Researcher: The target is FabZ from Zymomonas mobilis, a dehydratase of fatty acid synthesis, and the binder is a 63-residue miniprotein.

Target sequence: MTETTEKVESIGPLDVKRVMAALPHRFPMLLVDRVETLIPGEKIVAIKAVTINEPFFTGHFPGNPIMPGVLIVEALAQAAGVLAIESLGLTGTGKLVYFMAINETKFRIPVEPGILLRLEVEFLQKRAKICKFKARALIEDKVAAETEFTAMIADPAN

Starting binder: GYTEEQMEAINAYVHQILTRAAVGQLSEKEFRPYIERLRKLGFEPYILRFLRYAFDVAKARHQ

Predicted complex (target, then binder):
């Protein structure tokens, strides 16, 4: 592979305004606060600050706030969306990432408020408009959740 | 964790609900069946309330 000798330049850190340019999601459903590192075509490291004031802690669980697993997966999907949109140069165009499959999901430790949840997503392969990703959510250096996505990148000409 | 059927619903409904709501392309008429389907699959009331709240906020933003 000839690409191993050519550096792909990291873009980052990216603040929440740049995330908002890449994704249509807003309060209370935007689950990426910032990007630490993004290497186009390769990987993203993003952050979700998990605070006690998150709307999804209402009732989950009384006296024992734990971020719902379904929303950890959604946060990872949004980080994958940022990676895809930025890698294709589509920021600000209104194009969307549609997730076709979620596979191999595991939840390993609970996510409690008061932490920075690190969202690590990398491309596994890209073929035409279909992308596959490997994703992990971490608390410090411990894996809290992991999954794999298959997504379709929406082209406005199609 | 979630059952295989619940994982399929997460892909088919939860993500779609959040994305379509975010772009103003999910009506109340479309939202209700999604929520009822998730309820029948055993998703707990707290996530259903969050999805309702998220839909209501997004709808107000697009008015």
């Amino acid at each position: 592979m000839t690409e191993t000798t050519e550096k792909v330049e990291s873009i980052g850190p990216l603040d929440v305004k740049r995330v908002m340019a890449a994704l249509p999601h807003r309060f209370p459903m935007l689950l990426v606060d910032r990007v630490e590192t993004l290497i186009p075509g390769e990987k993203i490291v993003a952050i979700k600050a998990v605070t006690i004031n998150e709307p999804f802690f209402t009732g989950h669980f009384p006296g024992n706030p734990i971020m719902p697993g379904v929303l950890i997966v959604e946060a990872l999907a949004q980080a994958a969306g940022v990676l895809a949109i930025e890698s294709l140069g589509l920021t600000g165009t209104g194009k969307l990432v549609y997730f076709m499959a979620i596979n191999e999901t595991k939840f390993r430790i609970p996510v409690e408020p008061g932490i920075l949840l690190r969202l690590e997503v990398e491309f596994l392969q890209k073929r035409a408009k279909i992308c596959k990703f490997k994703a992990r959510a971490l608390i410090e250096d411990k894996v809290a959740a992991e999954t794999e996505f298959t997504a379709m990148i929406a082209d406005p000409a199609n | 964790g979630y059952t295989e059927e619940q994982m399929e619903a997460i892909n088919a409904y939860v993500h779609q609900i959040l994305t379509r709501a975010a772009v103003g392309q999910l009506s109340e008429k479309e939202f209700r069946p999604y929520i009822e389907r998730l309820r029948k699959l055993g998703f707990e009331p707290y996530i259903l309330r969050f999805l309702r709240y998220a839909f209501d906020v997004a709808k107000a933003r697009h008015q």

Where do they meet?

Modeller: The binder's first and third helices cover a largely nonpolar surface around target P28, M29 and V70, bordered by E74 and the strand from F99 to N103. All structures and outcomes here are computed, so experiments might show something different.

Researcher: Does N11Y with A22L give this binder better affinity than the starting sequence has?

Modeller: No, predicted affinity is poorer. In helix 1, tyrosine reaches target V73, F99 and F149 but gives up asparagine's hydrogen bond to the M100 backbone. Leucine keeps alanine's partners, target P24 and H25, while binder T19 loses its hydrogen bond to H25. Either mutation could be responsible.

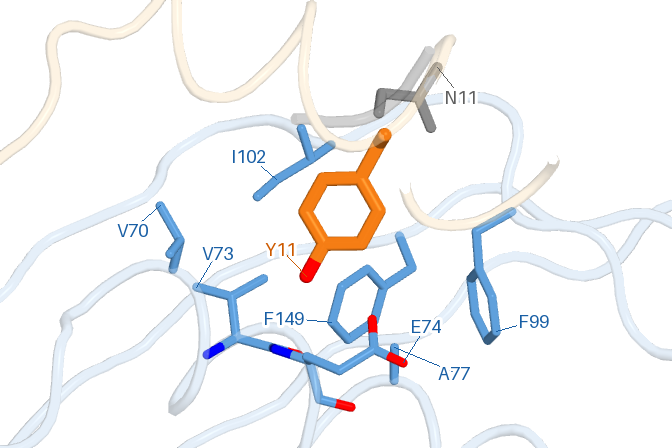
N11Y, with the old side chain gray, the new one orange, and target residues including V73, F99, I102 and F149 blue. Throughout, dashed lines are the polar contacts of just the one model drawn; the text goes by what most predictions agree on, which may be fewer bonds.

Researcher: Does L18R weaken binding?

Modeller: Yes, in the prediction it does. This helix 1 leucine lies against target M29 and E74. Arginine leaves M29, forming a salt bridge with E74 and a hydrogen bond to H25. Binder H15 and T19 lose their hydrogen bonds to those same residues, so arginine may be displacing its neighbors.

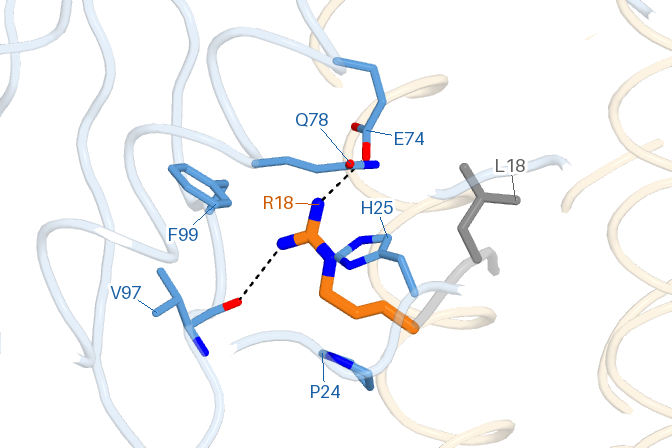
L18R near target H25, E74 and F99, with the old binder overlaid on the new pose.

Researcher: Could N11A with A12L cost the binder some of its grip?

Modeller: No, the modelled grip tightens, and this candidate becomes the parent sequence. Position 11 trades its hydrogen bond for contact with target V70 and V73. Position 12, previously without a steady partner, now rests on target F99, M100 and I102. Covering that hydrophobic strand plausibly helps, though neither mutation can take sole credit.

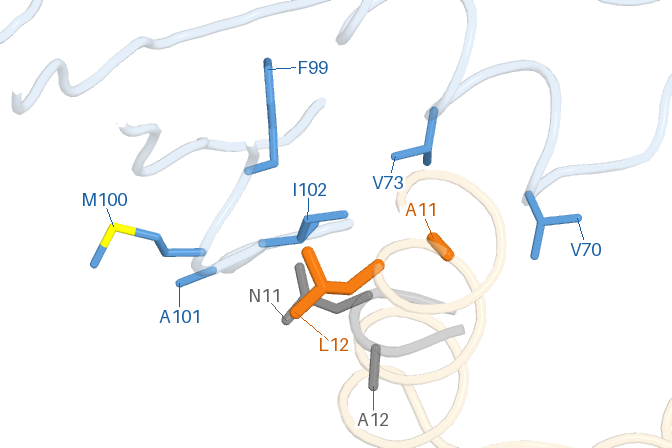
N11A and A12L near target V70, V73, F99, M100 and I102, with the old binder overlaid on the new pose.

Researcher: Does F50Y improve on the parent sequence's affinity?

Modeller: No, computed affinity is about equal, so F50 stays. Either ring extends from helix 3 to target P28, P55, F56 and L71. The hydroxyl adds a hydrogen bond to the P28 backbone, perhaps only repaying the cost of shedding water.

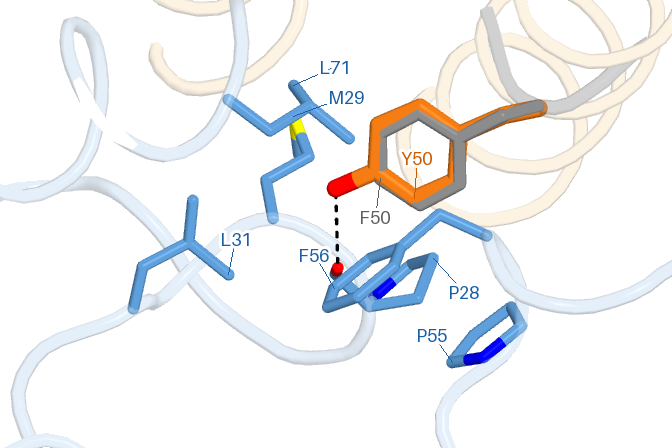
F50Y among target P28, P55, F56 and L71.

Researcher: Does A54F weaken binding?

Modeller: Yes, predicted binding is far weaker. This helix 3 alanine sits against target P28. Phenylalanine also reaches M29, but binder Y53 loses target F27, and contacts shift as far away as the binder's N-terminus. The ring probably needs more room than this spot offers.

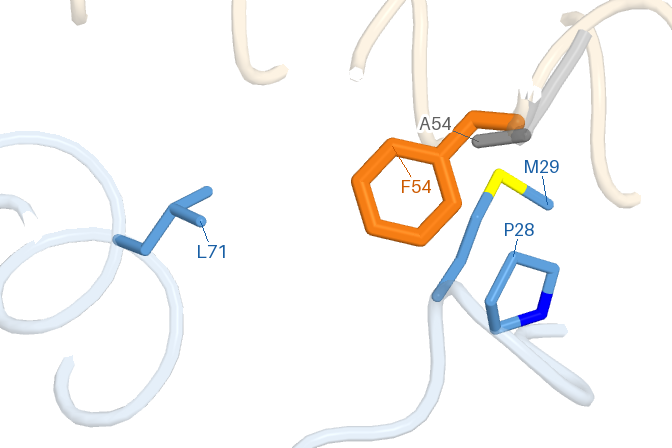
A54F beside target P28, M29 and L71.

Researcher: Could E8Y loosen the grip?

Modeller: No, the expected grip stays as before. From helix 1, glutamate hydrogen-bonds to target T105 and the backbone of E104 and T105. Tyrosine instead leans on target A101 and I102, possibly an even trade. It is not kept.

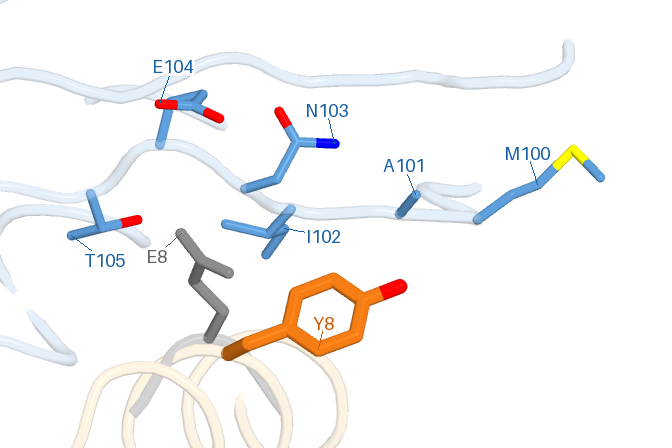
E8Y alongside target M100 through T105.

Researcher: Does pairing E8Y with Y53W give better affinity?

Modeller: No, modelled affinity is poorer. Here Y8 retains the backbone hydrogen bonds. In helix 3, tryptophan meets target F27, P28 and P55 just as tyrosine does, but binder F50 loses target F56. Since E8Y alone is neutral, suspicion falls on the larger ring at 53, or on the combination.

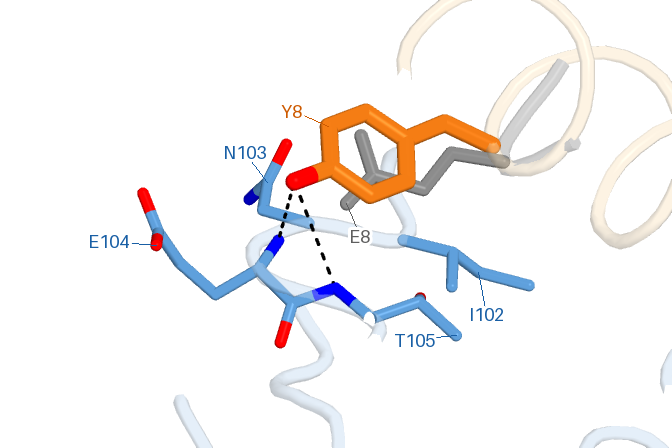
E8Y beside target I102, N103, E104 and T105.

Researcher: Is binding weaker with V14A?

Modeller: No, predicted binding looks unaffected. In helix 1, valine only grazes target L71, and alanine only grazes V70, so there may be little to lose. Binder I47 shifts from target P68 to L71. The parent sequence stands.

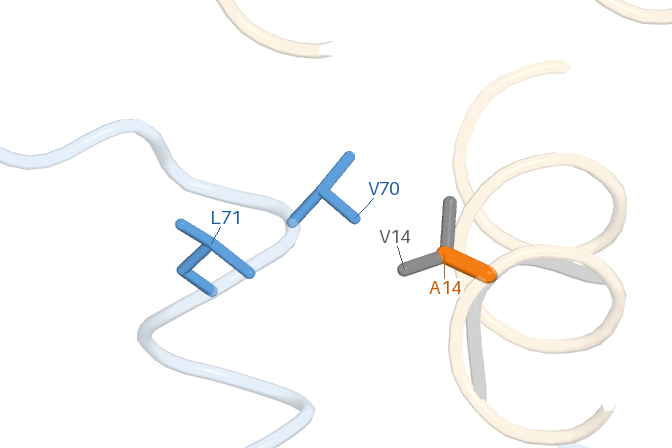
V14A near target V70 and L71.

Researcher: Could A58I cost some grip?

Modeller: Yes, the computed grip loosens. Isoleucine, late in helix 3, presses on target M29, which alanine hardly reaches. However, binder Y46 loses its hydrogen bond to target H60, and binder I47 and R61 lose packing against target V70 and R26. The bulk may unsettle the helix along its length.

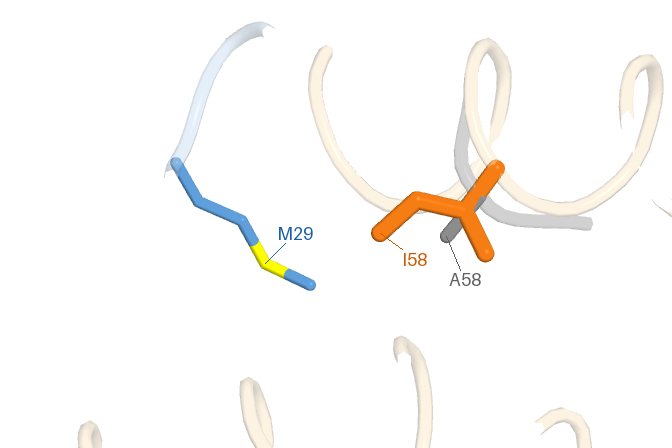
A58I next to target M29.

Researcher: Does E8F bring better affinity?

Modeller: No, predicted affinity is about equal, and the mutation is set aside. Phenylalanine drops glutamate's hydrogen bonds and touches only target I102, suggesting that those bonds bring little net benefit.

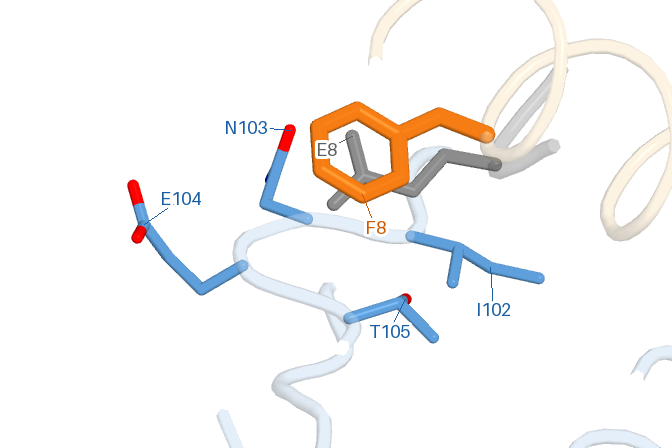
E8F near target I102 through T105.

Researcher: Does L18F weaken binding?

Modeller: No, modelled binding looks unchanged. The ring keeps leucine's partners, target M29 and E74, though binder I47 slips off target V70. This position seems to accept a larger hydrophobic group more readily than arginine. L18 remains.

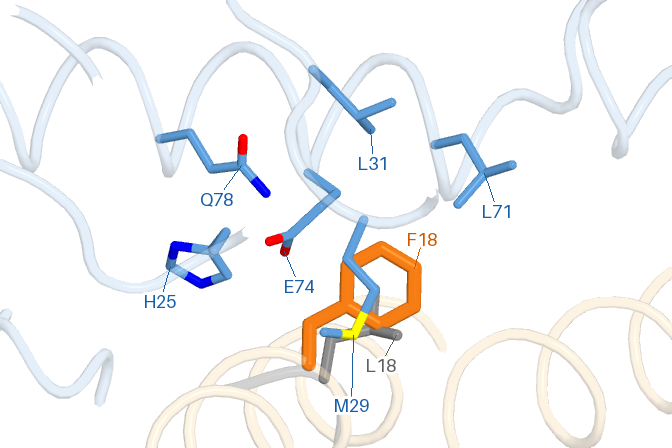
L18F among target H25, M29, L71 and E74.

Researcher: Could E8S cost the binder some of its hold?

Modeller: No, the predicted hold tightens, and S8 joins the parent sequence. Serine gives up glutamate's backbone hydrogen bonds but still touches target I102 and bonds to T105, while binder H15 gains contact with target A77. Removing a negative charge near target E104 cannot be the whole explanation, since tyrosine and phenylalanine do that too. A small polar group may simply fit better.

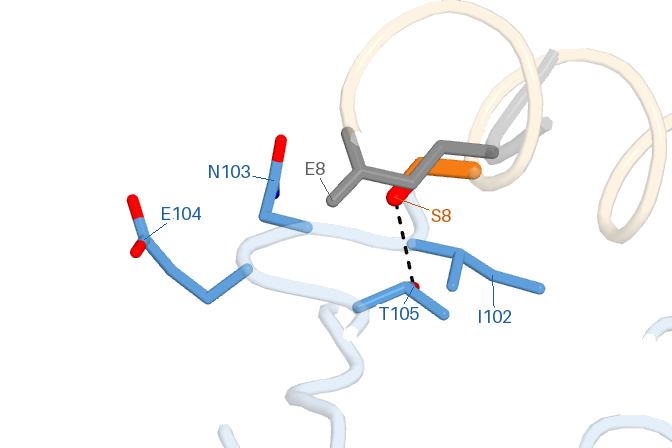
E8S beside target I102, N103, E104 and T105.

Researcher: Does E44D with R49Y give better affinity than this parent sequence has?

Modeller: No, expected affinity is about equal, and neither is kept. In the binder's loop, glutamate brushes target H60, and aspartate brushes H60 and F61. In helix 3, arginine skims target T58, while tyrosine finds no lasting partner. Both positions appear peripheral.

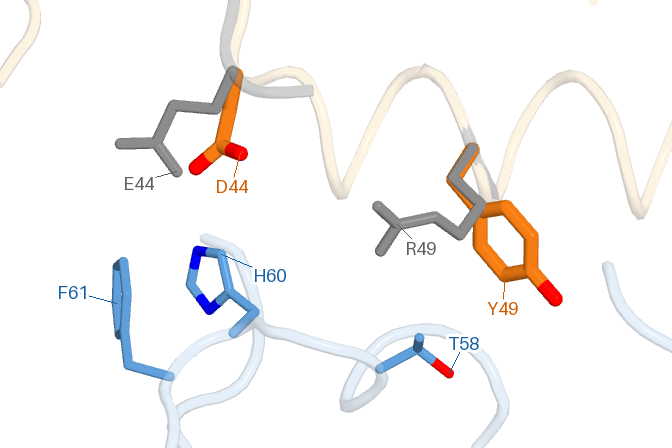
E44D and R49Y near target T58, H60 and F61.

Researcher: Does I47V with R49K weaken binding?

Modeller: No, computed binding looks unaffected. In helix 3, the shorter valine still reaches target P68, and lysine loses only arginine's faint contact with target T58. The parent sequence stays as it is.

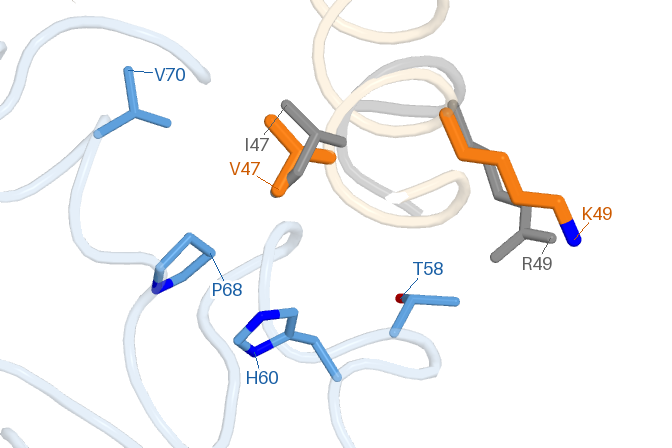
I47V and R49K near target T58, H60, P68 and V70.

Researcher: Could F43L loosen the grip?

Modeller: No, the modelled grip tightens, and the mutation is carried forward. Local contacts don't explain why: phenylalanine in this binder loop rests on target V70, which leucine scarcely reaches. Farther off, binder E4 and S8 exchange earlier contacts for hydrogen bonds to the backbone of target E104 and I102, and binder M7 meets target T105. Helix 1 may be seated better.

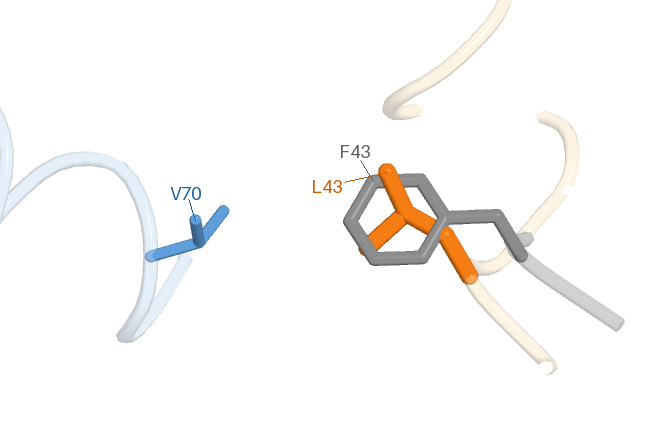
F43L beside target V70.

Researcher: Does A11L improve affinity?

Modeller: No, predicted affinity is about equal, so A11 stays. Alanine touches target I102, and leucine adds V70, V73 and T105. Meanwhile binder I10 and V14 lose target V70, and binder M7 loses target T105, so leucine seems to take over its neighbors' packing.

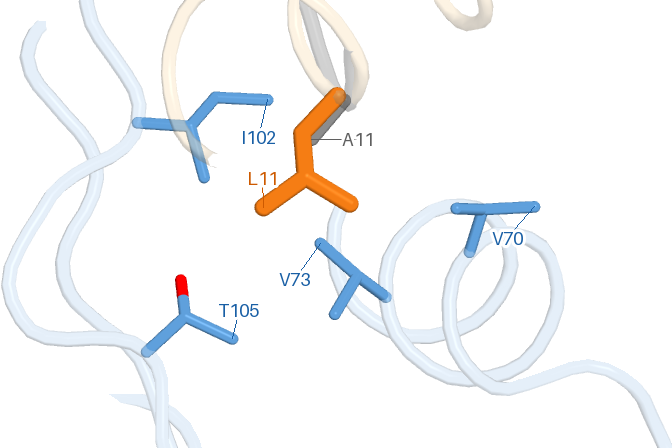
A11L among target V70, V73, I102 and T105.

Researcher: Which candidate ranks best overall?

Modeller: The one carrying E8S, N11A, A12L and F43L. It is predicted to bind far better than the starting sequence, with a confidently modelled interface.

Its sequence: GYTEEQMSAIALYVHQILTRAAVGQLSEKEFRPYIERLRKLGLEPYILRFLRYAFDVAKARHQ

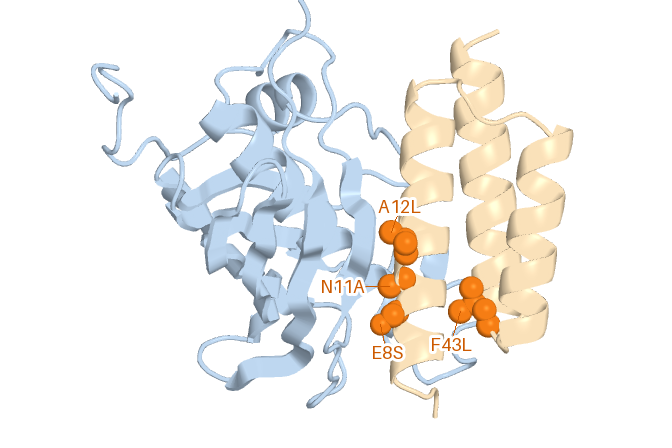
The final complex, with the target pale blue, the binder pale orange, and the side chains that differ from the start as orange spheres.

Researcher: What does this target want from a binder?

Modeller: The predictions favor a hydrophobic face on two helices, with well-placed hydrogen bonds. On helix 1, that means small, polar S8 beside the target's strand, and A11 paired with L12 against target F99, M100 and I102. Binder position 18 suits leucine or phenylalanine, leaving H15 and T19 free to bond to target E74 and H25.

On helix 3, they favor aromatic rings at 50 and 53 around target P28 and P55, with binder Y46 bonding to target H60 and binder R61 to the backbone of target F27. Alanine suits 54 and 58, and leucine is preferred to phenylalanine at 43 in the preceding loop.

They argue against bulk at 54 above all, and also against isoleucine at 58, arginine at 18, N11Y paired with A22L, and probably tryptophan at 53. In these models, a side chain that gains contacts often costs its neighbors theirs.